Student: The target is the bacterial flagellar secretion chaperone FliS: MQNPQEVYMKKWLETASPVEIVIALYEKMESLLKDIVEMYEKEGENRDTKKEVELANRVSEILYYLKGTLDMKRGGEVAKNLNQFYGICISQLSKAMAEKNLELYKDLLKAIGEMKDAWQEVRKKTG

The starting nanobody, numbered sequentially along its chain, is: QVQLVESGGGLVQAGGSLRLSCTASGRTSGIYAMAWFRQAPGKEREFLATVYFILEETYYMDSVKGRFTISRDKGKNTVYLQMDSLKPEDTAVYYCTATANVYTPKTYWGQGTQVTVSS

In silico complex, binder last:
Amino acid sequence: MQNPQEVYMKKWLETASPVEIVIALYEKMESLLKDIVEMYEKEGENRDTKKEVELANRVSEILYYLKGTLDMKRGGEVAKNLNQFYGICISQLSKAMAEKNLELYKDLLKAIGEMKDAWQEVRKKTG
Amino acid sequence: QVQLVESGGGLVQAGGSLRLSCTASGRTSGIYAMAWFRQAPGKEREFLATVYFILEETYYMDSVKGRFTISRDKGKNTVYLQMDSLKPEDTAVYYCTATANVYTPKTYWGQGTQVTVSS
Repeated sequence: MQNPQEVYMKKWLETASPVEIVIALYEKMESLLKDIVEMYEKEGENRDTKKEVELANRVSEILYYLKGTLDMKRGGEVAKNLNQFYGICISQLSKAMAEKNLELYKDLLKAIGEMKDAWQEVRKKTG
Repeated sequence: QVQLVESGGGLVQAGGSLRLSCTASGRTSGIYAMAWFRQAPGKEREFLATVYFILEETYYMDSVKGRFTISRDKGKNTVYLQMDSLKPEDTAVYYCTATANVYTPKTYWGQGTQVTVSS
């Protein structure tokens, strides 16, 4: 992966693909969720639950941003499908937190990764 | 739809410091990054630093790393550029930008503020 500063400079100097920032947000969510999963697997009941909430709230913030910036009027079926996907992710994240449920966190991580792969295919077509 | 107001420019002696600020107003909910650029006379516009709001990351060009610090007030749509150890070659018009709407990004530019560093 290119240096993040180089990627940012290309976007400001060229007609940058909007998908690069979307992919970066997905990568951040994956990193946060992986940290939560690792916390459960290594620390279990001894985990820093304040840190877990902090990490999960960051994922929630990203999901709400991605959902809220969708153009529902112009985006057609794609926007509708993404809106539903983010809503499901938000709901599953909330449930994972409330139930302290590692498997729900893992399922969310997998779903986020799969959607990231779809965005990476979009990047290939525009890149 | 997004208006940017810069302040803090002026005349300063080499080795001195200035703090620039930039406040976004209007339709700010979609902003995901704010950045500083500068343009010296006869030169192209140069990226300096950015702060990503949602990613919570900052990036600097090597030319200003260690001397300039970008920061934001999370409770406001305001970013700052703290400029220390200023040199005459830092003389330029400094521009704030905000970029919004991650799926269809649009970049807004401030009017610029003059920074003049005397030797």

Tutor: All the structures and shifts in binding here are predictions, not measurements.

Student: What do T50V, Y52V and Y103K do to the nanobody?

Tutor: They bring a large predicted loss. In the starting design, Y103 in CDR3 nestles among the target's V22, L66, T69, L70 and W119, hydrogen-bonding to Y86 and the L66 backbone. Lysine probably suits that largely nonpolar pocket poorly, but the variant cannot be placed reliably, and the two CDR2 changes may also matter.

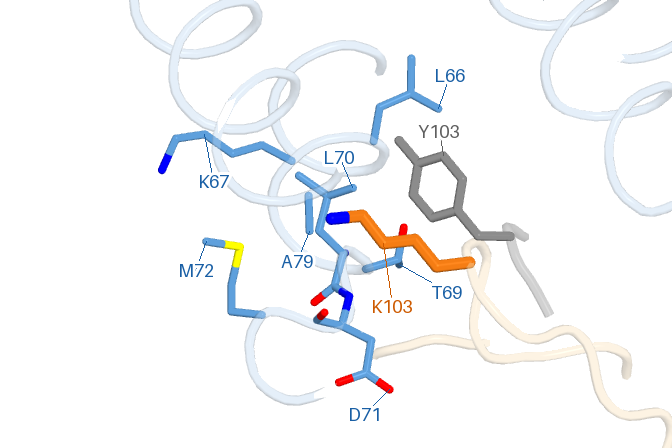
Y103K laid onto the earlier pose near L66, T69 and L70, with the old side chain gray, the new one orange and target residues blue. These views use one predicted model apiece and draw its polar contacts as dashes; only those that persist from model to model count as bonds in the text.

Student: What about L55V with Y59P?

Tutor: This is expected to be a much weaker binder, with no trustworthy model of the complex. L55 in CDR2 normally lies against the target's A24 and L25. Valine may fall short of them, or proline may distort the backbone at binder position 59, which has no consistent target contact.

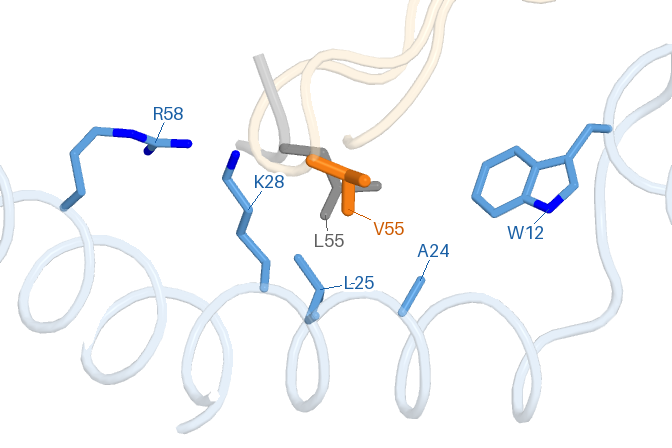
L55V beside the target's A24, L25 and K28.

Student: And A35V with I54L?

Tutor: That is a predicted gain, so this variant becomes the parent sequence. In CDR2, L54 keeps isoleucine's contacts with the target's L25, I62 and Y65 and adds E61. Its backbone hydrogen bond to target R58 disappears, while neighboring L55 forms one to target K28. V35 in CDR1 loses alanine's contact with target W12. Leucine may fit the helix surface better, though neither change is tested alone.

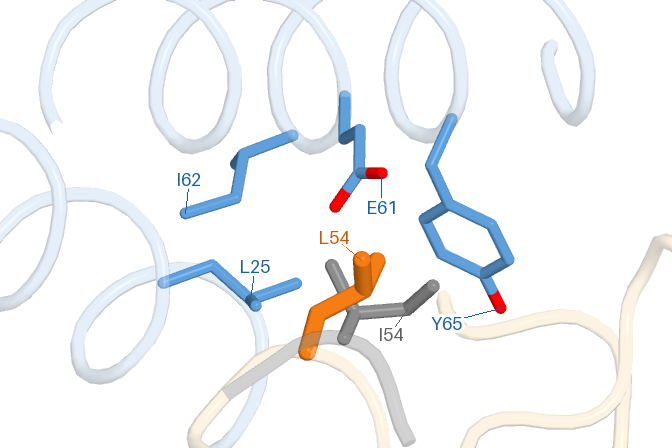
I54L among the target's L25, E61, I62 and Y65.

Student: How do S29D, Y32N and L54I fare?

Tutor: The predicted loss is large. In CDR1, N32 gives up tyrosine's contact with the target's I21 and only grazes Y65, as binder residue 29 does before and after. I54 recovers its bond to target R58, but L55 loses its bond to K28. Shrinking the aromatic side chain and undoing the leucine could both contribute.

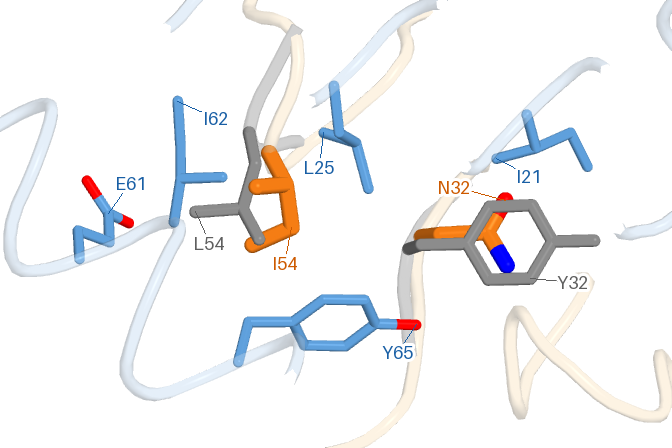
L54I and Y32N near the target's I21, L25, I62 and Y65.

Student: What happens with T99V and V102I in CDR3?

Tutor: The variant is expected to be a stronger binder and is the new parent sequence. I102 retains valine's contacts with the target's I21, V22 and Y65, including the backbone hydrogen bond to Y65, while V99 just brushes target T15. The nanobody settles differently, so its T50 bonds to the target backbone at L13 and E14, and its F47 meets E14. The benefit may come from this repositioning.

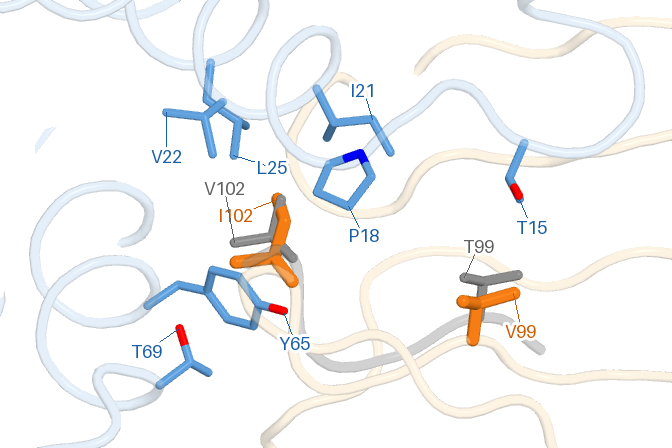
V102I and T99V with the target's T15, I21, V22 and Y65.

Student: What of L55M and Y103L?

Tutor: They give a large predicted loss. M55 still covers the target's A24 and L25, but L103 only skims tyrosine's pocket and lacks its hydrogen bond to target L66. The nanobody moves, and T50 loses its bonds to the target backbone. Hydrophobicity alone seems insufficient at binder position 103.

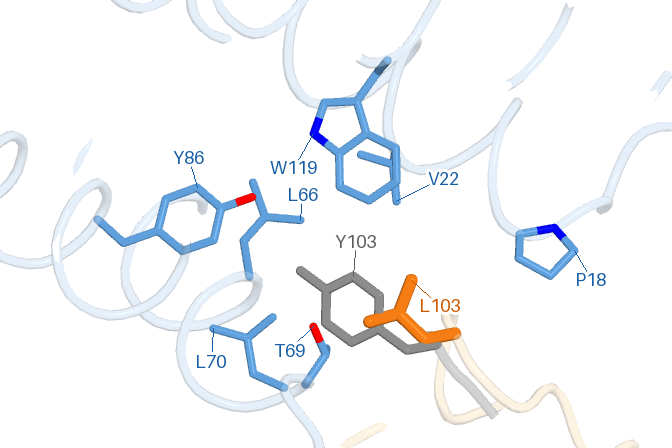
Y103L near the target's L66, T69, L70 and W119.

Student: Suppose we take Y32G and Y103A.

Tutor: A much weaker binder is expected, and its placement is uncertain. The changes remove one ring from the target's I21 and Y65 and another from the pocket around L66 and W119, presumably leaving both surfaces poorly covered.

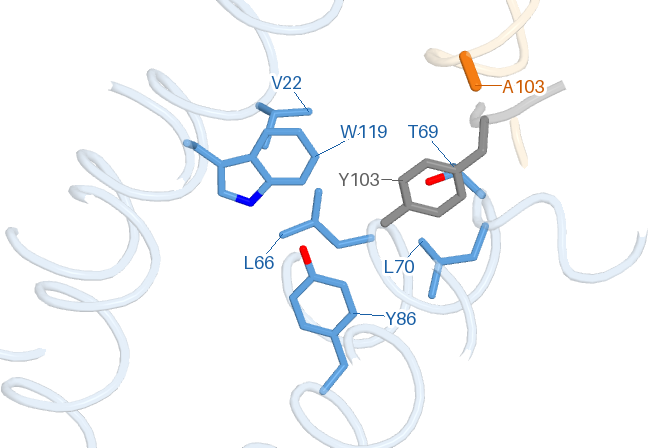
Y103A facing the target's L66, L70 and W119.

Student: How about Y32F, V99T and I102V?

Tutor: Together they produce a large predicted loss. Two of them reverse the last accepted changes, and the binder's T50 and F47 lose their contacts around target L13 and E14. F32 still meets the target's I21 and Y65, so the contacts don't show whether losing its hydroxyl adds to the cost.

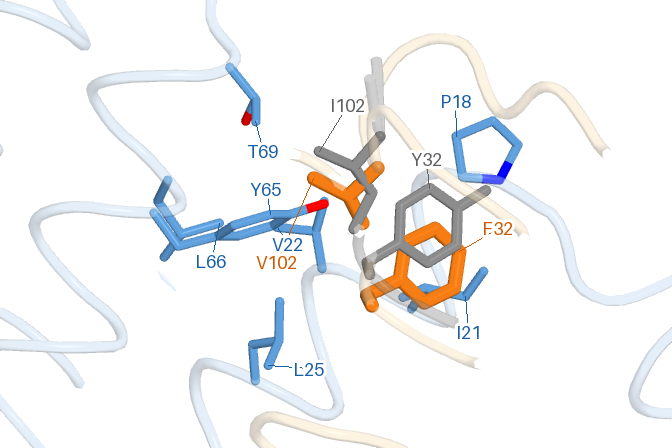
I102V and Y32F beside the target's I21, V22 and Y65.

Student: And L55A with Y103I?

Tutor: This variant is expected to be a far weaker binder, with no dependable structure to inspect. Alanine offers the target's A24 and L25 less surface than leucine, while isoleucine has neither tyrosine's reach nor its hydroxyl. Either could be responsible.

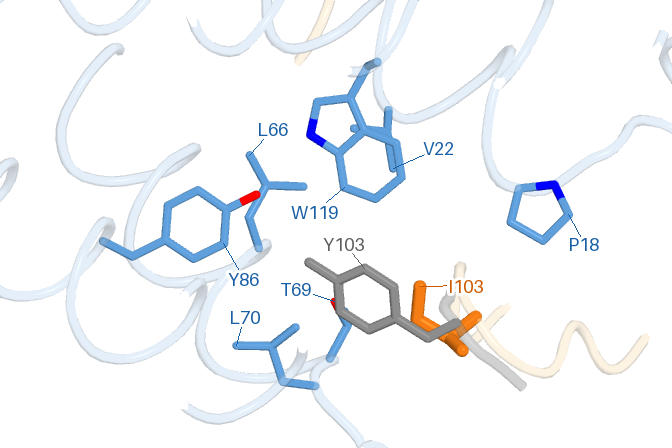
Y103I near the target's V22, L66, L70 and W119.

Student: What do Y52R and E56D do in CDR2?

Tutor: They lead to a large predicted loss. In the parent sequence, Y52 touches the target's W12 and I21 and hydrogen-bonds to the backbone of W12 and A16. Arginine keeps only the W12 contact, and the binder's T50 loses its bonds too. D56 preserves the salt bridge with target R58, making the lost tyrosine the likelier cause.

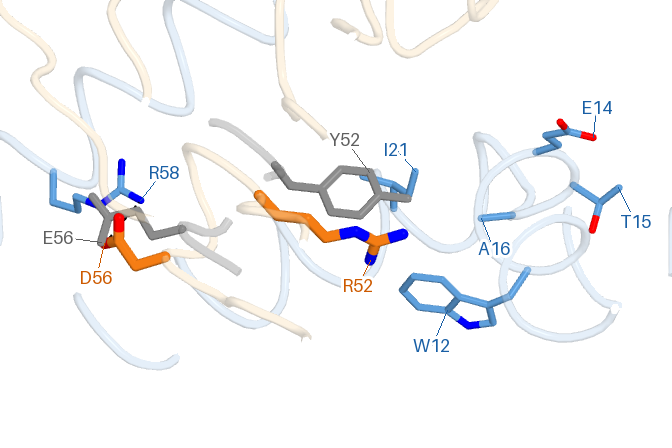
Y52R and E56D with the target's W12, A16, I21 and R58.

Student: What about S29A, Y32R and Y103R?

Tutor: The predicted loss is large, and no convincing complex emerges. S29 only grazes target Y65 to begin with. The arginines replace rings that cover mostly nonpolar target surface, where a charge would probably be costly to bury.

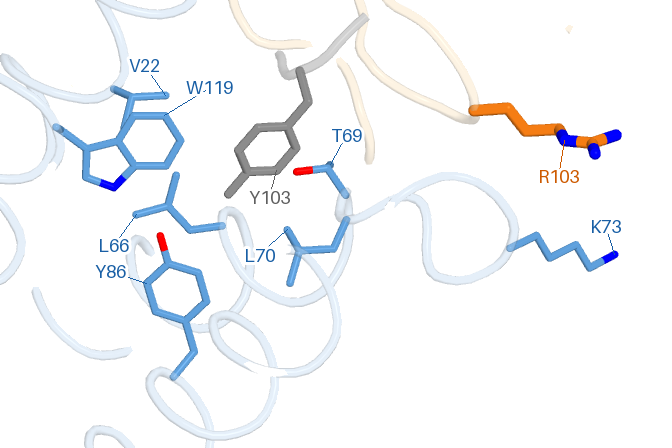
Y103R laid onto the earlier pose near the target's L66, L70 and W119.

Student: How do G30N, A100D and T107M fare?

Tutor: They yield a predicted gain and are carried into the parent sequence. N30 in CDR1 keeps glycine's backbone hydrogen bond to target Y65 and adds contact with T69. In CDR3, M107 reaches the target's M9 and W12, where threonine had no lasting contact, while D100, like alanine, has none. The nanobody repositions, bringing its Y32, A33 and V35 against W12 as F47 leaves target L13 and E14. Enclosing that large indole ring plausibly helps, though no single change can be credited.

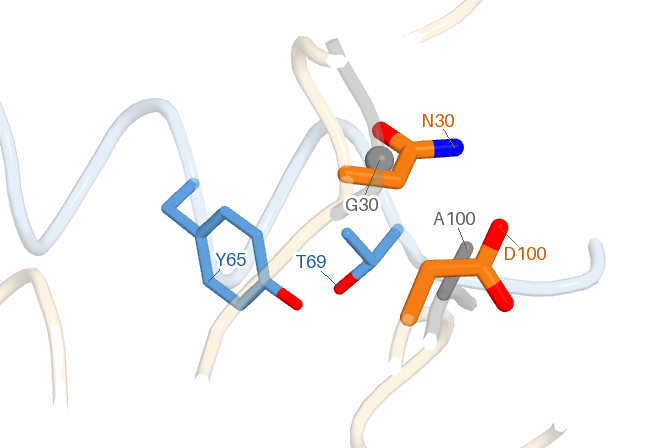
G30N and A100D, shown with the target's Y65 and T69.

Student: And Y32I with E56W?

Tutor: That is expected to be a much weaker binder. I32 keeps the target's I21 and Y65 but loses W12, as does the binder's T50. W56 leans against the target's K28 and R58 but cannot form glutamate's salt bridge. Both the reduced cover on W12 and the missing charge pair may count.

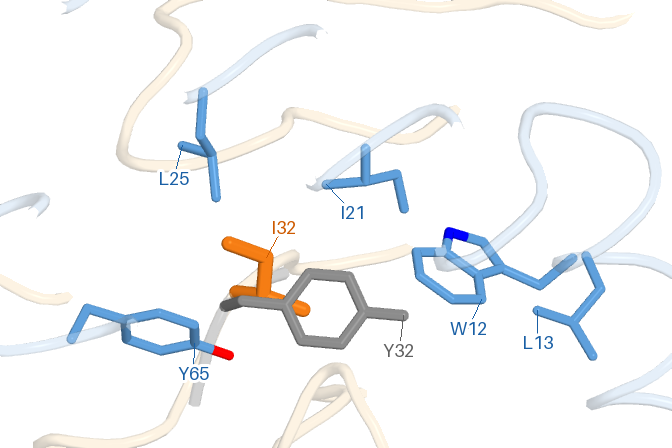
Y32I near the target's W12, I21 and Y65.

Student: What comes of L54V and L55F?

Tutor: A large predicted loss, with no reliable binding arrangement. In the parent sequence, L54 meets the target's E61, I62 and Y65, and L55 meets I21, A24 and L25. Shortening one side chain while enlarging the other may spoil the fit against these helices.

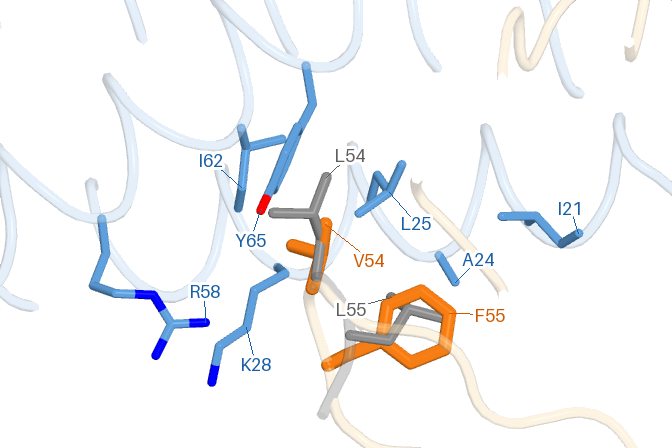
L54V and L55F near the target's A24, L25, I62 and Y65.

Student: What about I31V with Y103K?

Tutor: A far weaker binder is expected. V31 loses only a glancing contact with target Y65. K103 loses the pocket contacts and the bond to target L66, merely brushing P18, T69 and D71, and the binder's N30 and I102 also shed contacts. The lysine is probably the main problem.

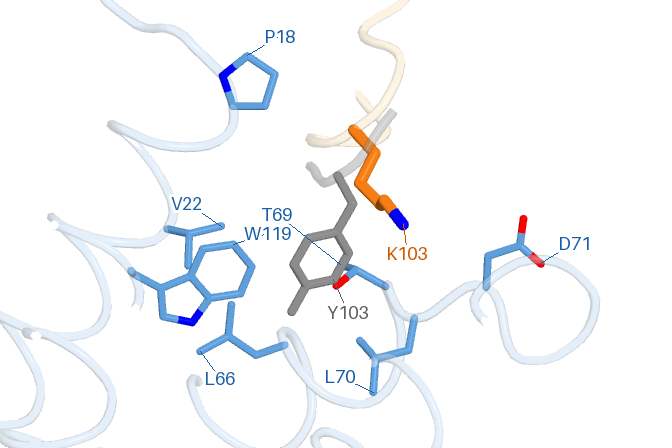
Y103K near the target's P18, T69, L70 and D71.

Student: And Y103Q with K106L?

Tutor: This is a large predicted loss. Binder residue 106 grazes target M9 either way, whereas Q103 only skims the target's V22, T69 and L70. Glutamine can form hydrogen bonds, yet it does not reproduce tyrosine's bond to target L66, which suggests that the ring's length and shape matter.

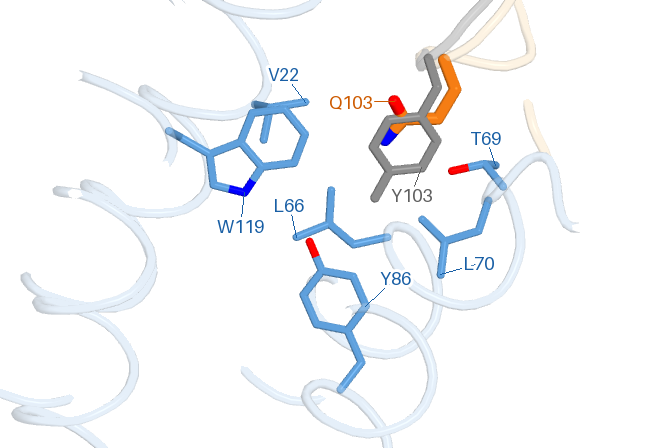
Y103Q near the target's V22, L66, T69 and L70.

Student: Which design comes out best overall?

Tutor: The one carrying G30N, A35V, I54L, T99V, A100D, V102I and T107M. It is expected to be a much stronger binder than the start, and its interface is modelled with confidence: QVQLVESGGGLVQAGGSLRLSCTASGRTSNIYAMVWFRQAPGKEREFLATVYFLLEETYYMDSVKGRFTISRDKGKNTVYLQMDSLKPEDTAVYYCTAVDNIYTPKMYWGQGTQVTVSS

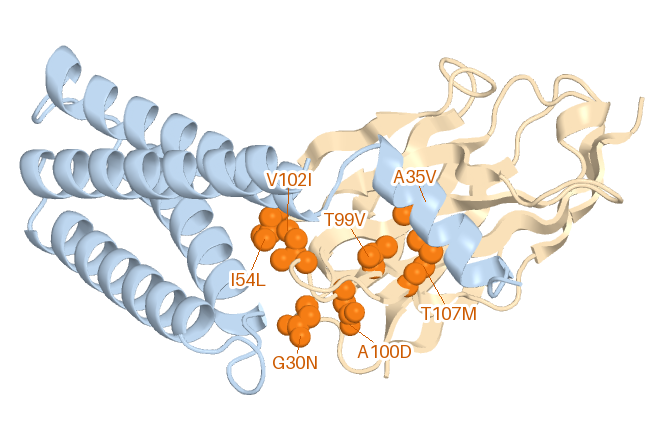
The final complex, with the target pale blue, the binder pale orange and side chains that differ from the start as orange spheres.

Student: So what does this target want from a binder?

Tutor: The predictions favor tyrosine at binder position 103, filling the pocket formed by the target's L66, T69, L70 and W119 and bonding to the L66 backbone. Every replacement comes with a large predicted loss, although always alongside other changes.

They also favor enclosing target W12 with the binder's aromatic Y32, F47 and Y52 and its nonpolar V35, V99 and M107. Medium-sized aliphatic side chains, the binder's L54, L55 and I102, suit the helical surface spanning the target's I21, V22, A24, L25, I62 and Y65. Polar contacts complete the interface: the backbones of binder N30 and I102 bond to target Y65, binder E56 pairs with target R58, and binder K74 with target E61.

The predictions argue against replacing the tyrosines at binder positions 32, 52 and 103, especially with small or charged residues. More tentatively, they discourage resizing the two CDR2 leucines or giving up the acidic side chain at binder position 56.